# Shaping a minibinder against a Breznakia acetyltransferase

The starting design is a 67-residue minibinder with two helices and a long N-terminal segment. The helices lie against a largely hydrophobic face of the target, a GNAT superfamily N-acetyltransferase from Breznakia. All structures and binding outcomes here are computed predictions; none was measured.

Target: MHQSQPNVCIYPATSNHKKRLQDICKSWTDKLEAEGSNFNETYIADSLKHKYLPPIKDASKEHHYFMVIEIDKQIVGFFDMYLGYPSHNVAWIGMFLMDQAYQKKSYGTLAMQYIERFVKEKGYCTMQLGVYHTNVKGLSFWIHTGFNHIQKFVHDKETQRNILVLEKQIL

Starting design: MPPDDDDSSSYWEKEISERKEKKMRKLIEKLDRDILPVLEKAENDEEEIILYVKKFFREVKKVLKEN

Here is the predicted structure of the unmutated complex.
């Protein structure tokens, strides 16, 4: 007898989601300790407008995705992604955040399976992200989901922390 | 079909233990100490820094695999 799987949907965020996504940001109560900064107050509003494009010559909003993660009809997280950064064959995760209430339920790992499927459907087999070396929970999560190759590091003088650029090949 | 125990063992979906968090914090402190002299040089030696970072990452993986 098969157990039901949670119903997972990922889809573009709209202004109707703004309040909920802001609440998800607030649920990360130890972000300052982990990353050395807090969310900008306009972060969700700006992300809905696709303002955070990577520093490349031909950056386009058409390659930027700001997405809701819904499980069993509950919005439990969100992510942003740019297809074609730092090179045109790479999918870059700029943010992936689960509401703290749902992090212990393995929903982050489940959501990543659907995100990776989305990336493969777009024709990408390589994913990269940056994680602060002091973000213990984030680093643990990314390693366990298969981001186990370091591409480079970046020293962030504002936060006095190092960002590890991690990579995963999705098969 | 697995009947019940789909998630149990060393899967990272579980909350990281306080013991492992403490070990990872000590590794972070060591990395910061080790690379500080390199970062203070007039010219960054990215090759030297990445060697420290790769060692750090290897040791983090070991901690995460512990029982």
């Amino acid at each position: 007898m098969h157990q039901s799987q949670p119903n997972v949907c990922i889809y573009p965020a709209t202004s109707n989601h703004k309040k909920r996504l802001q609440d998800i940001c607030k649920s990360w109560t130890d972000k300052l300790e982990a990353e050395g900064s807090n969310f900008n107050e306009t972060y969700i509003a700006d992300s809905l407008k696709h303002k955070y494009l990577p520093p490349i010559k031909d950056a386009s909003k058409e390659h930027h995705y700001f997405m809701v993660i819904e499980i069993d009809k509950q919005i439990v997280g969100f992510f942003d992604m740019y297809l074609g950064y730092p090179s045109h064959n790479v999918a870059w995760i700029g943010m992936f955040l689960m509401d703290q209430a749902y992090q212990k339920k393995s929903y982050g790992t489940l959501a990543m399976q659907y995100i990776e499927r989305f990336v493969k459907e777009k024709g990408y087999c390589t994913m990269q992200l940056g994680v602060y070396h002091t973000n213990v929970k984030g680093l643990s999560f990314w390693i366990h989901t298969g981001f186990n190759h370091i591409q480079k590091f970046v020293h962030d003088k504002e936060t006095q922390r190092n960002i590890l650029v991690l990579e995963k090949q999705i098969l | 079909m697995p009947p019940d125990d789909d998630d149990s063992s060393s899967y990272w979906e579980k909350e990281i233990s306080e013991r492992k968090e403490k070990k990872m914090r000590k590794l972070i402190e060591k990395l910061d100490r080790d690379i500080l002299p390199v970062l203070e040089k007039a010219e960054n030696d990215e090759e030297e820094i990445i060697l420290y970072v790769k060692k750090f990452f290897r040791e983090v993986k070991k901690v995460l695999k512990e029982n």

Binder helix 1 sets Met24 against the target's Val136 and Leu139, and Ile28, Leu31 and Asp32 against its His133. Helix 2 runs from target Phe153 to Ile143, with binder Phe56 and Phe57 in between. Each variant makes one or more swaps in the binder and is compared with the working design, the best so far.

## 1. Y11S

The variant ranks far lower than the starting design. Tyr11, in the binder's short strand, has no lasting target contact. Serine only grazes the target's Phe96, Met98 and Gln103, and the binder shifts position. These contacts do not explain the drop.

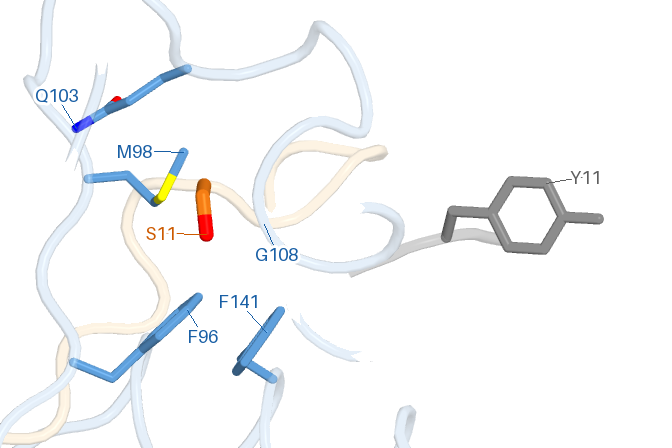
Y11S near target Phe96, Met98 and Gln103, with the old binder overlaid on the new pose, the old side chain gray, the new orange and target residues blue. Here and below, any dashes link polar atoms that lie close in one sampled model; the description keeps to bonds found in a majority of the models.

## 2. M1F and S8A

Together these swaps rank far lower. Neither loop residue holds the target steadily beforehand, and afterward the binder cannot be placed with confidence. Both swaps add hydrophobic character, but no lost contact accounts for the result.

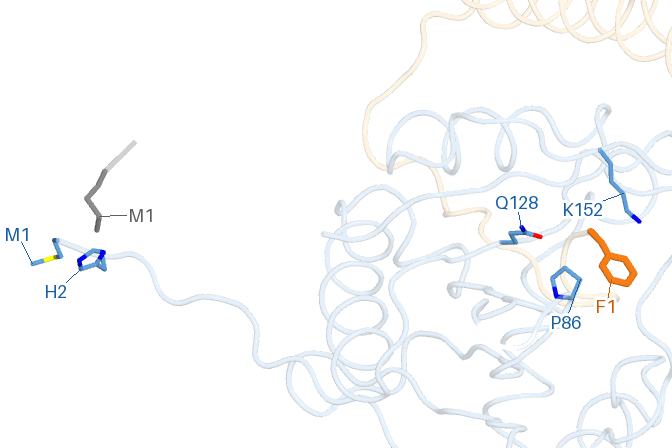
M1F overlaid on the earlier pose, near target Pro86, Gln128 and Lys152.

## 3. I49A and L64G

The ranking falls steeply. At opposite ends of helix 2, Ile49 rests on target Phe153, and Leu64 on target Ser140 and Ile143. The variant has no reliable placement. Both swaps remove nonpolar surface and glycine also weakens helices, so either could be responsible.

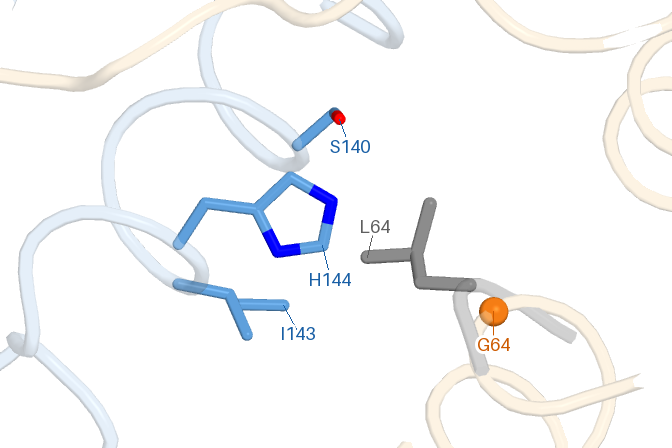
L64G overlaid on the earlier pose, near target Ser140, Ile143 and His144.

## 4. D7A

This swap ranks much lower. It removes a negative charge from a loop position with no regular target contact, yet the binder's placement becomes uncertain. The contacts offer no reason.

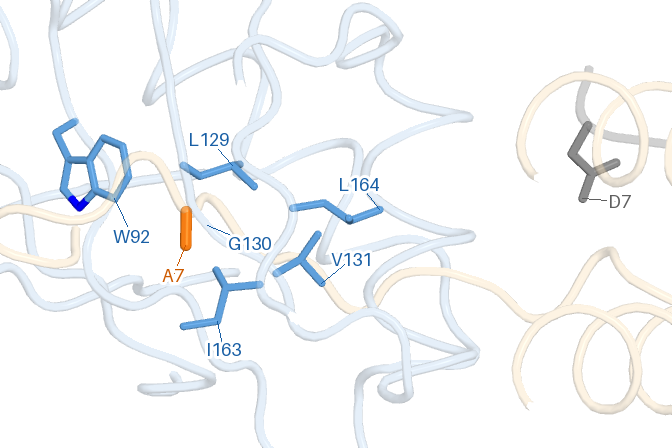
D7A overlaid on the earlier pose, near target Trp92, Gly130 and Ile163.

## 5. W12S

Serine here ranks far below tryptophan. The large loop residue lies against target His144; its replacement instead hydrogen-bonds to the backbone of target Lys137, and the binder moves. One polar contact may be poor compensation for the ring in this arrangement.

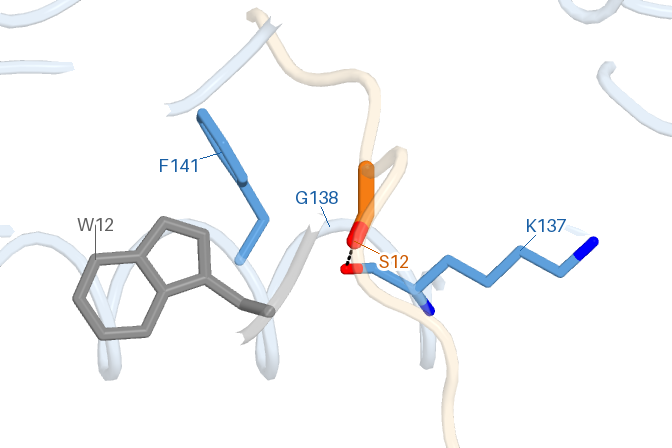
W12S near target Lys137, Gly138 and Phe141, with the old binder overlaid on the new pose.

## 6. E13R and F57Y

The pair ranks far lower. Reversing the charge at loop position 13 trades target Ser106 and Thr109 for Gln103 and Lys137. In helix 2, Tyr57 keeps phenylalanine's packing on target Ile143, Asn148, Ile150 and Leu166 and adds a hydrogen bond to the Phe147 backbone. However, the binder shifts, and its Lys61 loses a bond to the target's Asn148 backbone. An added hydrogen bond need not be a net gain.

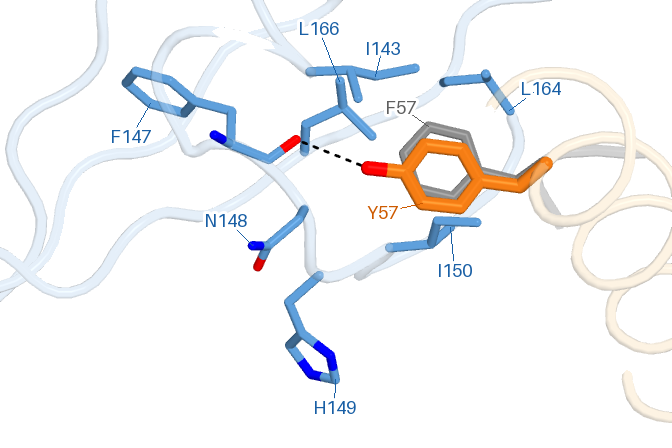
F57Y among target Ile143, Phe147, Asn148, Ile150 and Leu166.

## 7. E21I, F57Y, V60I and L64F

This variant also lands far lower. Glu21 in helix 1 only brushes target Val136. The other swaps enlarge helix 2 side chains that all reach target Ile143, and no dependable complex emerges. Crowding is plausible, though no swap is isolated.

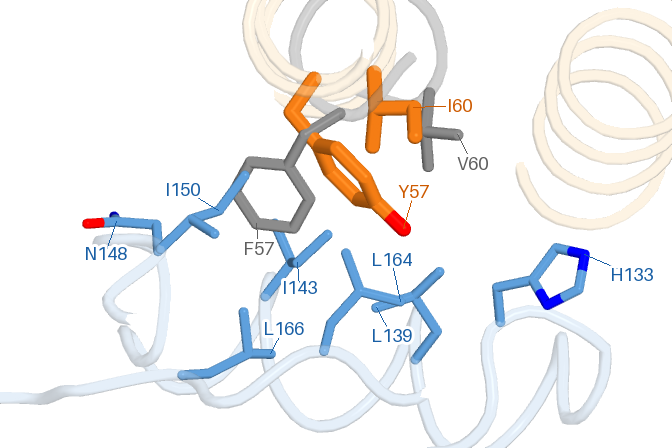
F57Y and V60I near target Leu139, Ile143, Ile150 and Leu166.

## 8. F56N and F57W

A far lower ranking follows. Phe56 covers target His133, Leu139 and Leu164, beside Phe57 in helix 2, and the variant finds no convincing placement. Polar asparagine probably suits this oily surface poorly, and tryptophan may be too large.

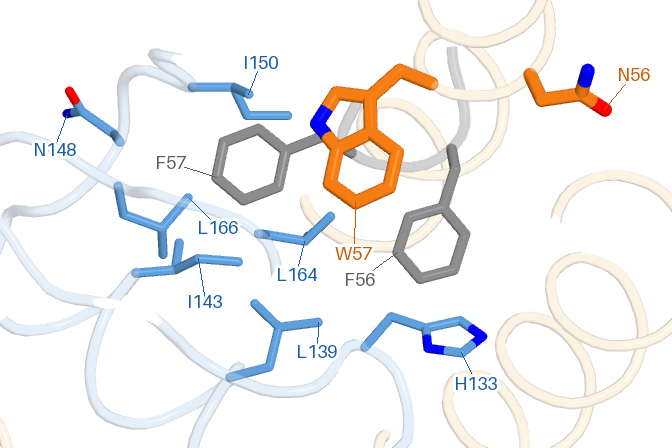
F56N and F57W overlaid on the earlier pose, near target His133, Leu139, Ile143 and Leu166.

## 9. M1F, E13N, I16L and I49F

These swaps rank well below the working design, a large drop. Among the loop residues, Met1 is free, Glu13 touches target Ser106 and Thr109, and Ile16 skims Val136 and Ser140. Position 49 faces target Phe153, where a ring might pair well, but the variant's placement is too uncertain to tell.

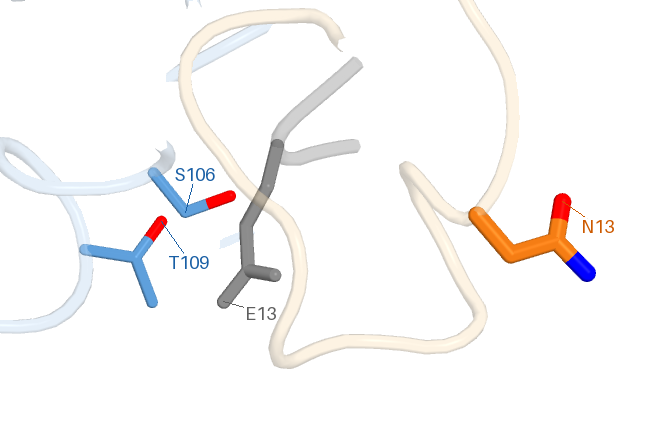
E13N overlaid on the earlier pose, near target Ser106 and Thr109.

## 10. E21V, D32N, K54R and K61H

The combination ranks far lower. Positions 21 and 54 stay marginal, and Asn32 preserves aspartate's hydrogen bond to target His133. The clearest change is in helix 2, where His61 still meets target Ile143 but loses lysine's packing and backbone bond at Asn148. Shorter reach may matter, although the whole binder also moves.

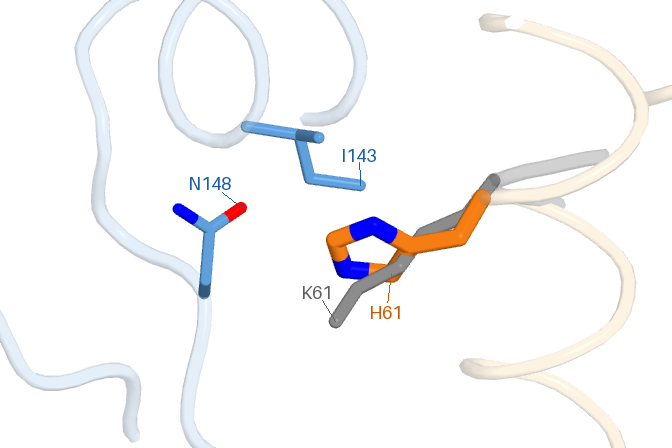
K61H near target Ile143 and Asn148.

## 11. L64R

Arginine ranks far below leucine. Leu64 packs against target Ser140 and Ile143, and its replacement leaves the binder without a trustworthy placement. This end of helix 2 seems to prefer a medium-sized nonpolar side chain to a long, charged one.

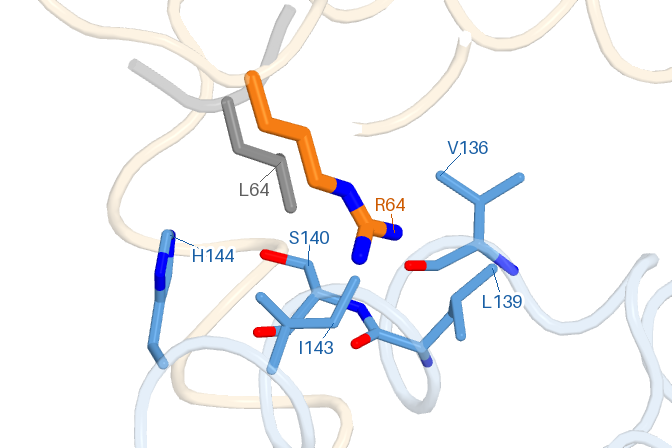
L64R overlaid on the earlier pose, near target Ser140, Ile143 and His144.

## 12. D7A, Y11S, W12A and V53A

This variant ranks higher and becomes the working design. The binder shifts and its N-terminal segment engages the target. Ala7 now packs against target Tyr132 and Ile163. Ser11 lies on target Trp28, pairs its backbone with Phe96 and Met98, and hydrogen-bonds to Gln103. Ala12 leaves target His144 for Phe96 and Phe141, while Ala53 in helix 2 keeps valine's contact with Phe153.

D7A and Y11S each rank far lower alone, so their effects depend on context. Trimming several side chains together may let the strand approach closely enough to pair with the target's sheet.

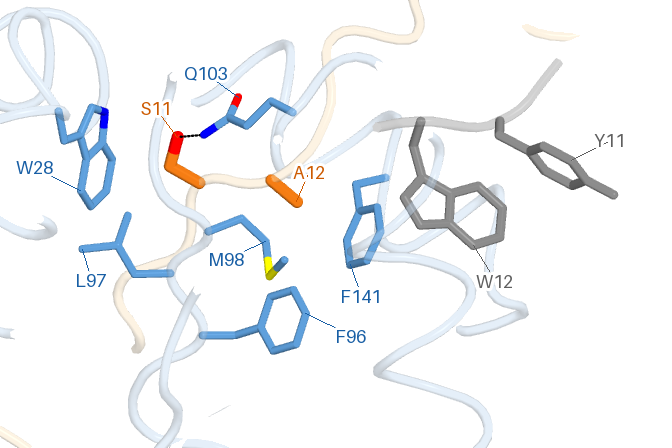
Y11S and W12A near target Trp28, Phe96, Met98, Gln103 and Phe141, with the old binder overlaid on the new pose.

## 13. D6G, A12S, E13D and K61Q

The variant ranks about level and is set aside. In the loop, Gly6 gives up aspartate's hydrogen bond to target Tyr85 and salt bridge to Lys152. Ser12 trades aromatic packing for a backbone bond with target Lys104, and Asp13 adds bonds to Thr109. Gln61 still hydrogen-bonds to target Asn148. Gains and losses may cancel.

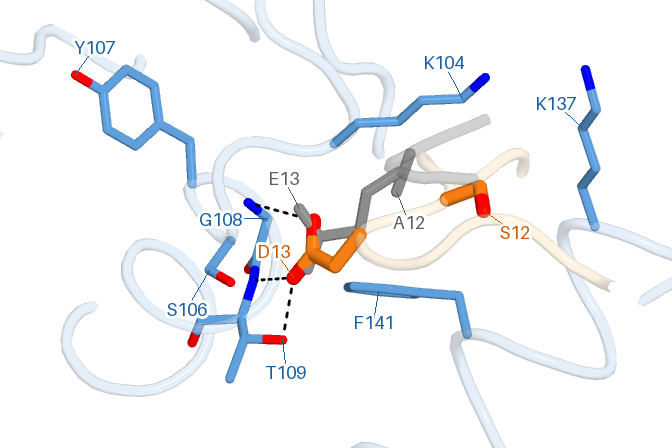
A12S and E13D near target Lys104, Gly108, Thr109 and Phe141.

## 14. M24I and I49K

The pair ranks higher, and both swaps carry forward. In helix 1, Ile24 keeps methionine's contact with target Val136 but loses Leu139. In helix 2, Lys49 still packs against target Phe153, presumably using its hydrocarbon stem. Elsewhere, binder Lys14 and Ile16 gain contacts with target Gln103 and Lys137. Neither swap can be credited alone.

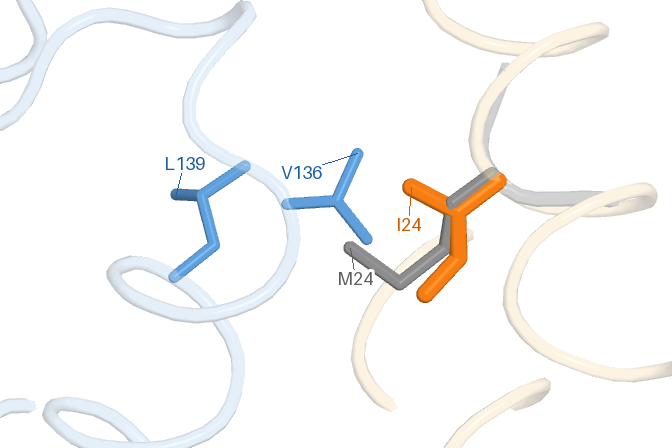
M24I near target Val136 and Leu139.

## 15. E13G and K49L

The ranking barely moves, so the working design stays. Gly13 loses glutamate's packing on target Phe141 but forms a backbone hydrogen bond to Gln103. Leu49 meets target Phe153 as lysine does. Neither charge appears essential, at least when both are removed.

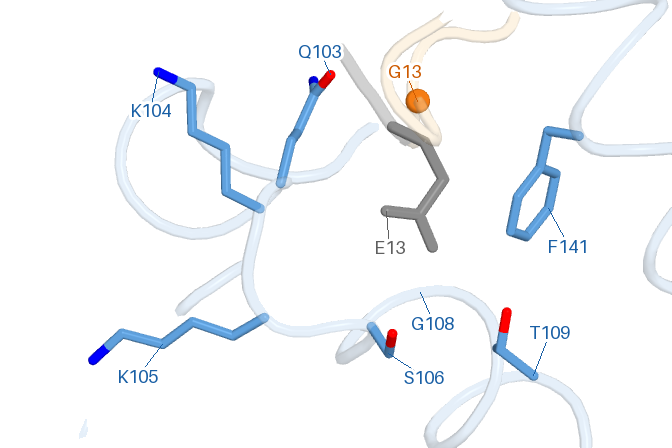
E13G near target Gln103, Gly108, Thr109 and Phe141.

## 16. S11F and K49Y

This pair roughly ties with the working design and is not kept. Phe11 loses serine's side-chain bond to target Gln103, spreads onto Ser27, Leu97 and Gln100, and retains the backbone pairing. Tyr49 extends from target Phe153 to Val154 and His155 and hydrogen-bonds to Asn162. The extra surface brings no net gain, but position 11 evidently accepts a ring in this arrangement.

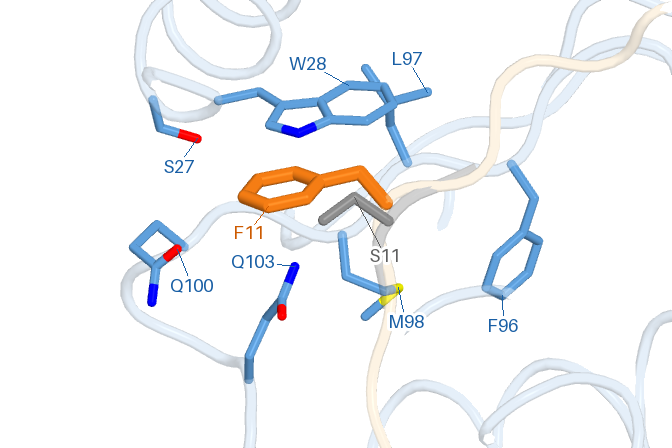
S11F near target Ser27, Trp28, Phe96, Met98 and Gln103.

## 17. P2T, S8N, I24F and I50T

The variant ranks far lower. Position 2 stays peripheral, Phe24 still meets target Val136, and Thr50 loses isoleucine's packing on target Ile150 and Lys152. Just before the binder's strand, Asn8 lacks serine's hydrogen bonds to the target's Ile93 and Gly130 backbones. Binder Ser9 and Ser11 also lose backbone bonds, to target Gly94 and Met98. Asparagine may be too large here, though the other swaps could contribute.

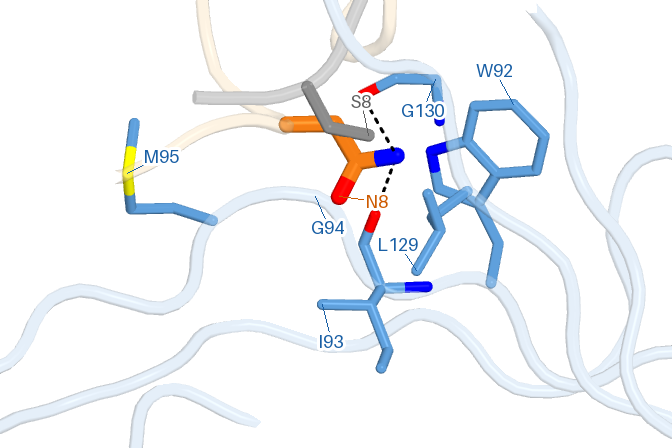
S8N near target Ile93, Gly94, Leu129 and Gly130.

## 18. D4L and K54G

The ranking is essentially unchanged, and neither swap is kept. Leu4 retains the loop's contacts with target Asp156 and Ile163 while removing a like-charge pairing with Asp156. Position 54 hardly reaches target Ile150 either way. Any relief from repulsion may be offset by placing glycine in helix 2.

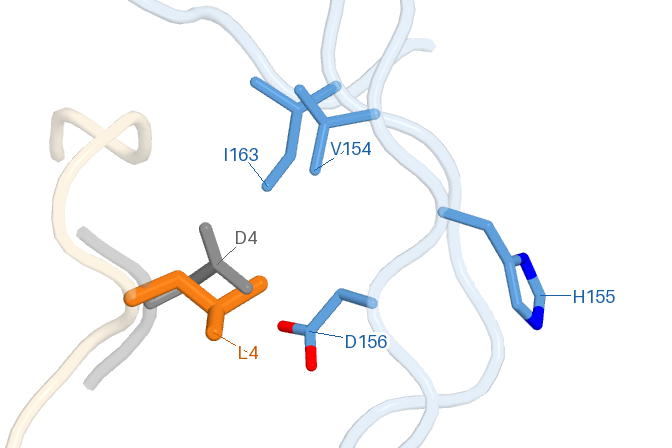
D4L near target Asp156 and Ile163.

## 19. K14A

Alanine ranks higher and is carried forward. Loop residue Lys14 packs against target Gln103 and bonds to it through its backbone. Ala14 instead rests against target Lys137, while binder Glu13 takes up contact with Gln103. Removing a long, positive side chain may let the loop settle beside the target's lysine, although some other contacts are lost.

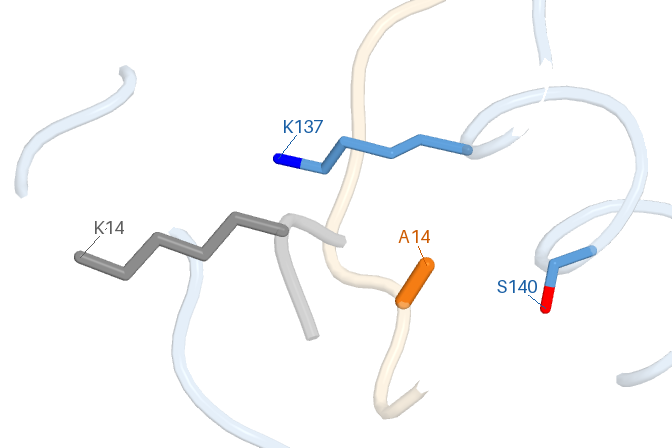
K14A near target Lys137 and Ser140, with the old binder overlaid on the new pose.

## What the target asks of a binder

Variant 19 is the best design overall. It carries D7A, Y11S, W12A, K14A, M24I, I49K and V53A, ranks far higher than the start, and has a confidently predicted interface.

Final design: MPPDDDASSSSAEAEISERKEKKIRKLIEKLDRDILPVLEKAENDEEEKILYAKKFFREVKKVLKEN

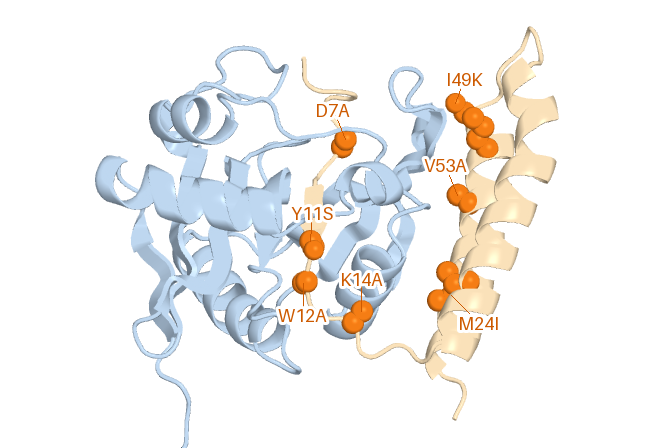
The whole final complex, with the target pale blue, the binder pale orange and side chains that differ from the start as orange spheres.

The predictions favor a binder that combines strand pairing with helical packing. Binder Ser9 and Ser11 pair through their backbones with target Gly94, Phe96 and Met98, and Ser8 bonds to Ile93 and Gly130. Small side chains suit binder positions 7, 8, 12 and 14, while 11 accepts serine or phenylalanine once the strand is seated.

On the helices, the favored binder residues are Phe56 against target Leu139 and Leu164, Phe57 against Ile143, Ile150 and Leu166, and Leu64 against Ile143. Binder positions 32 and 61 supply hydrogen bonds to target His133 and Asn148. Position 49 tolerates lysine, leucine or tyrosine against target Phe153.

The predictions argue against arginine at binder position 64 and against trimming position 7, 11 or 12 alone in the starting design. Less certainly, since those swaps come in groups, they disfavor replacing either central phenylalanine or enlarging Ser8.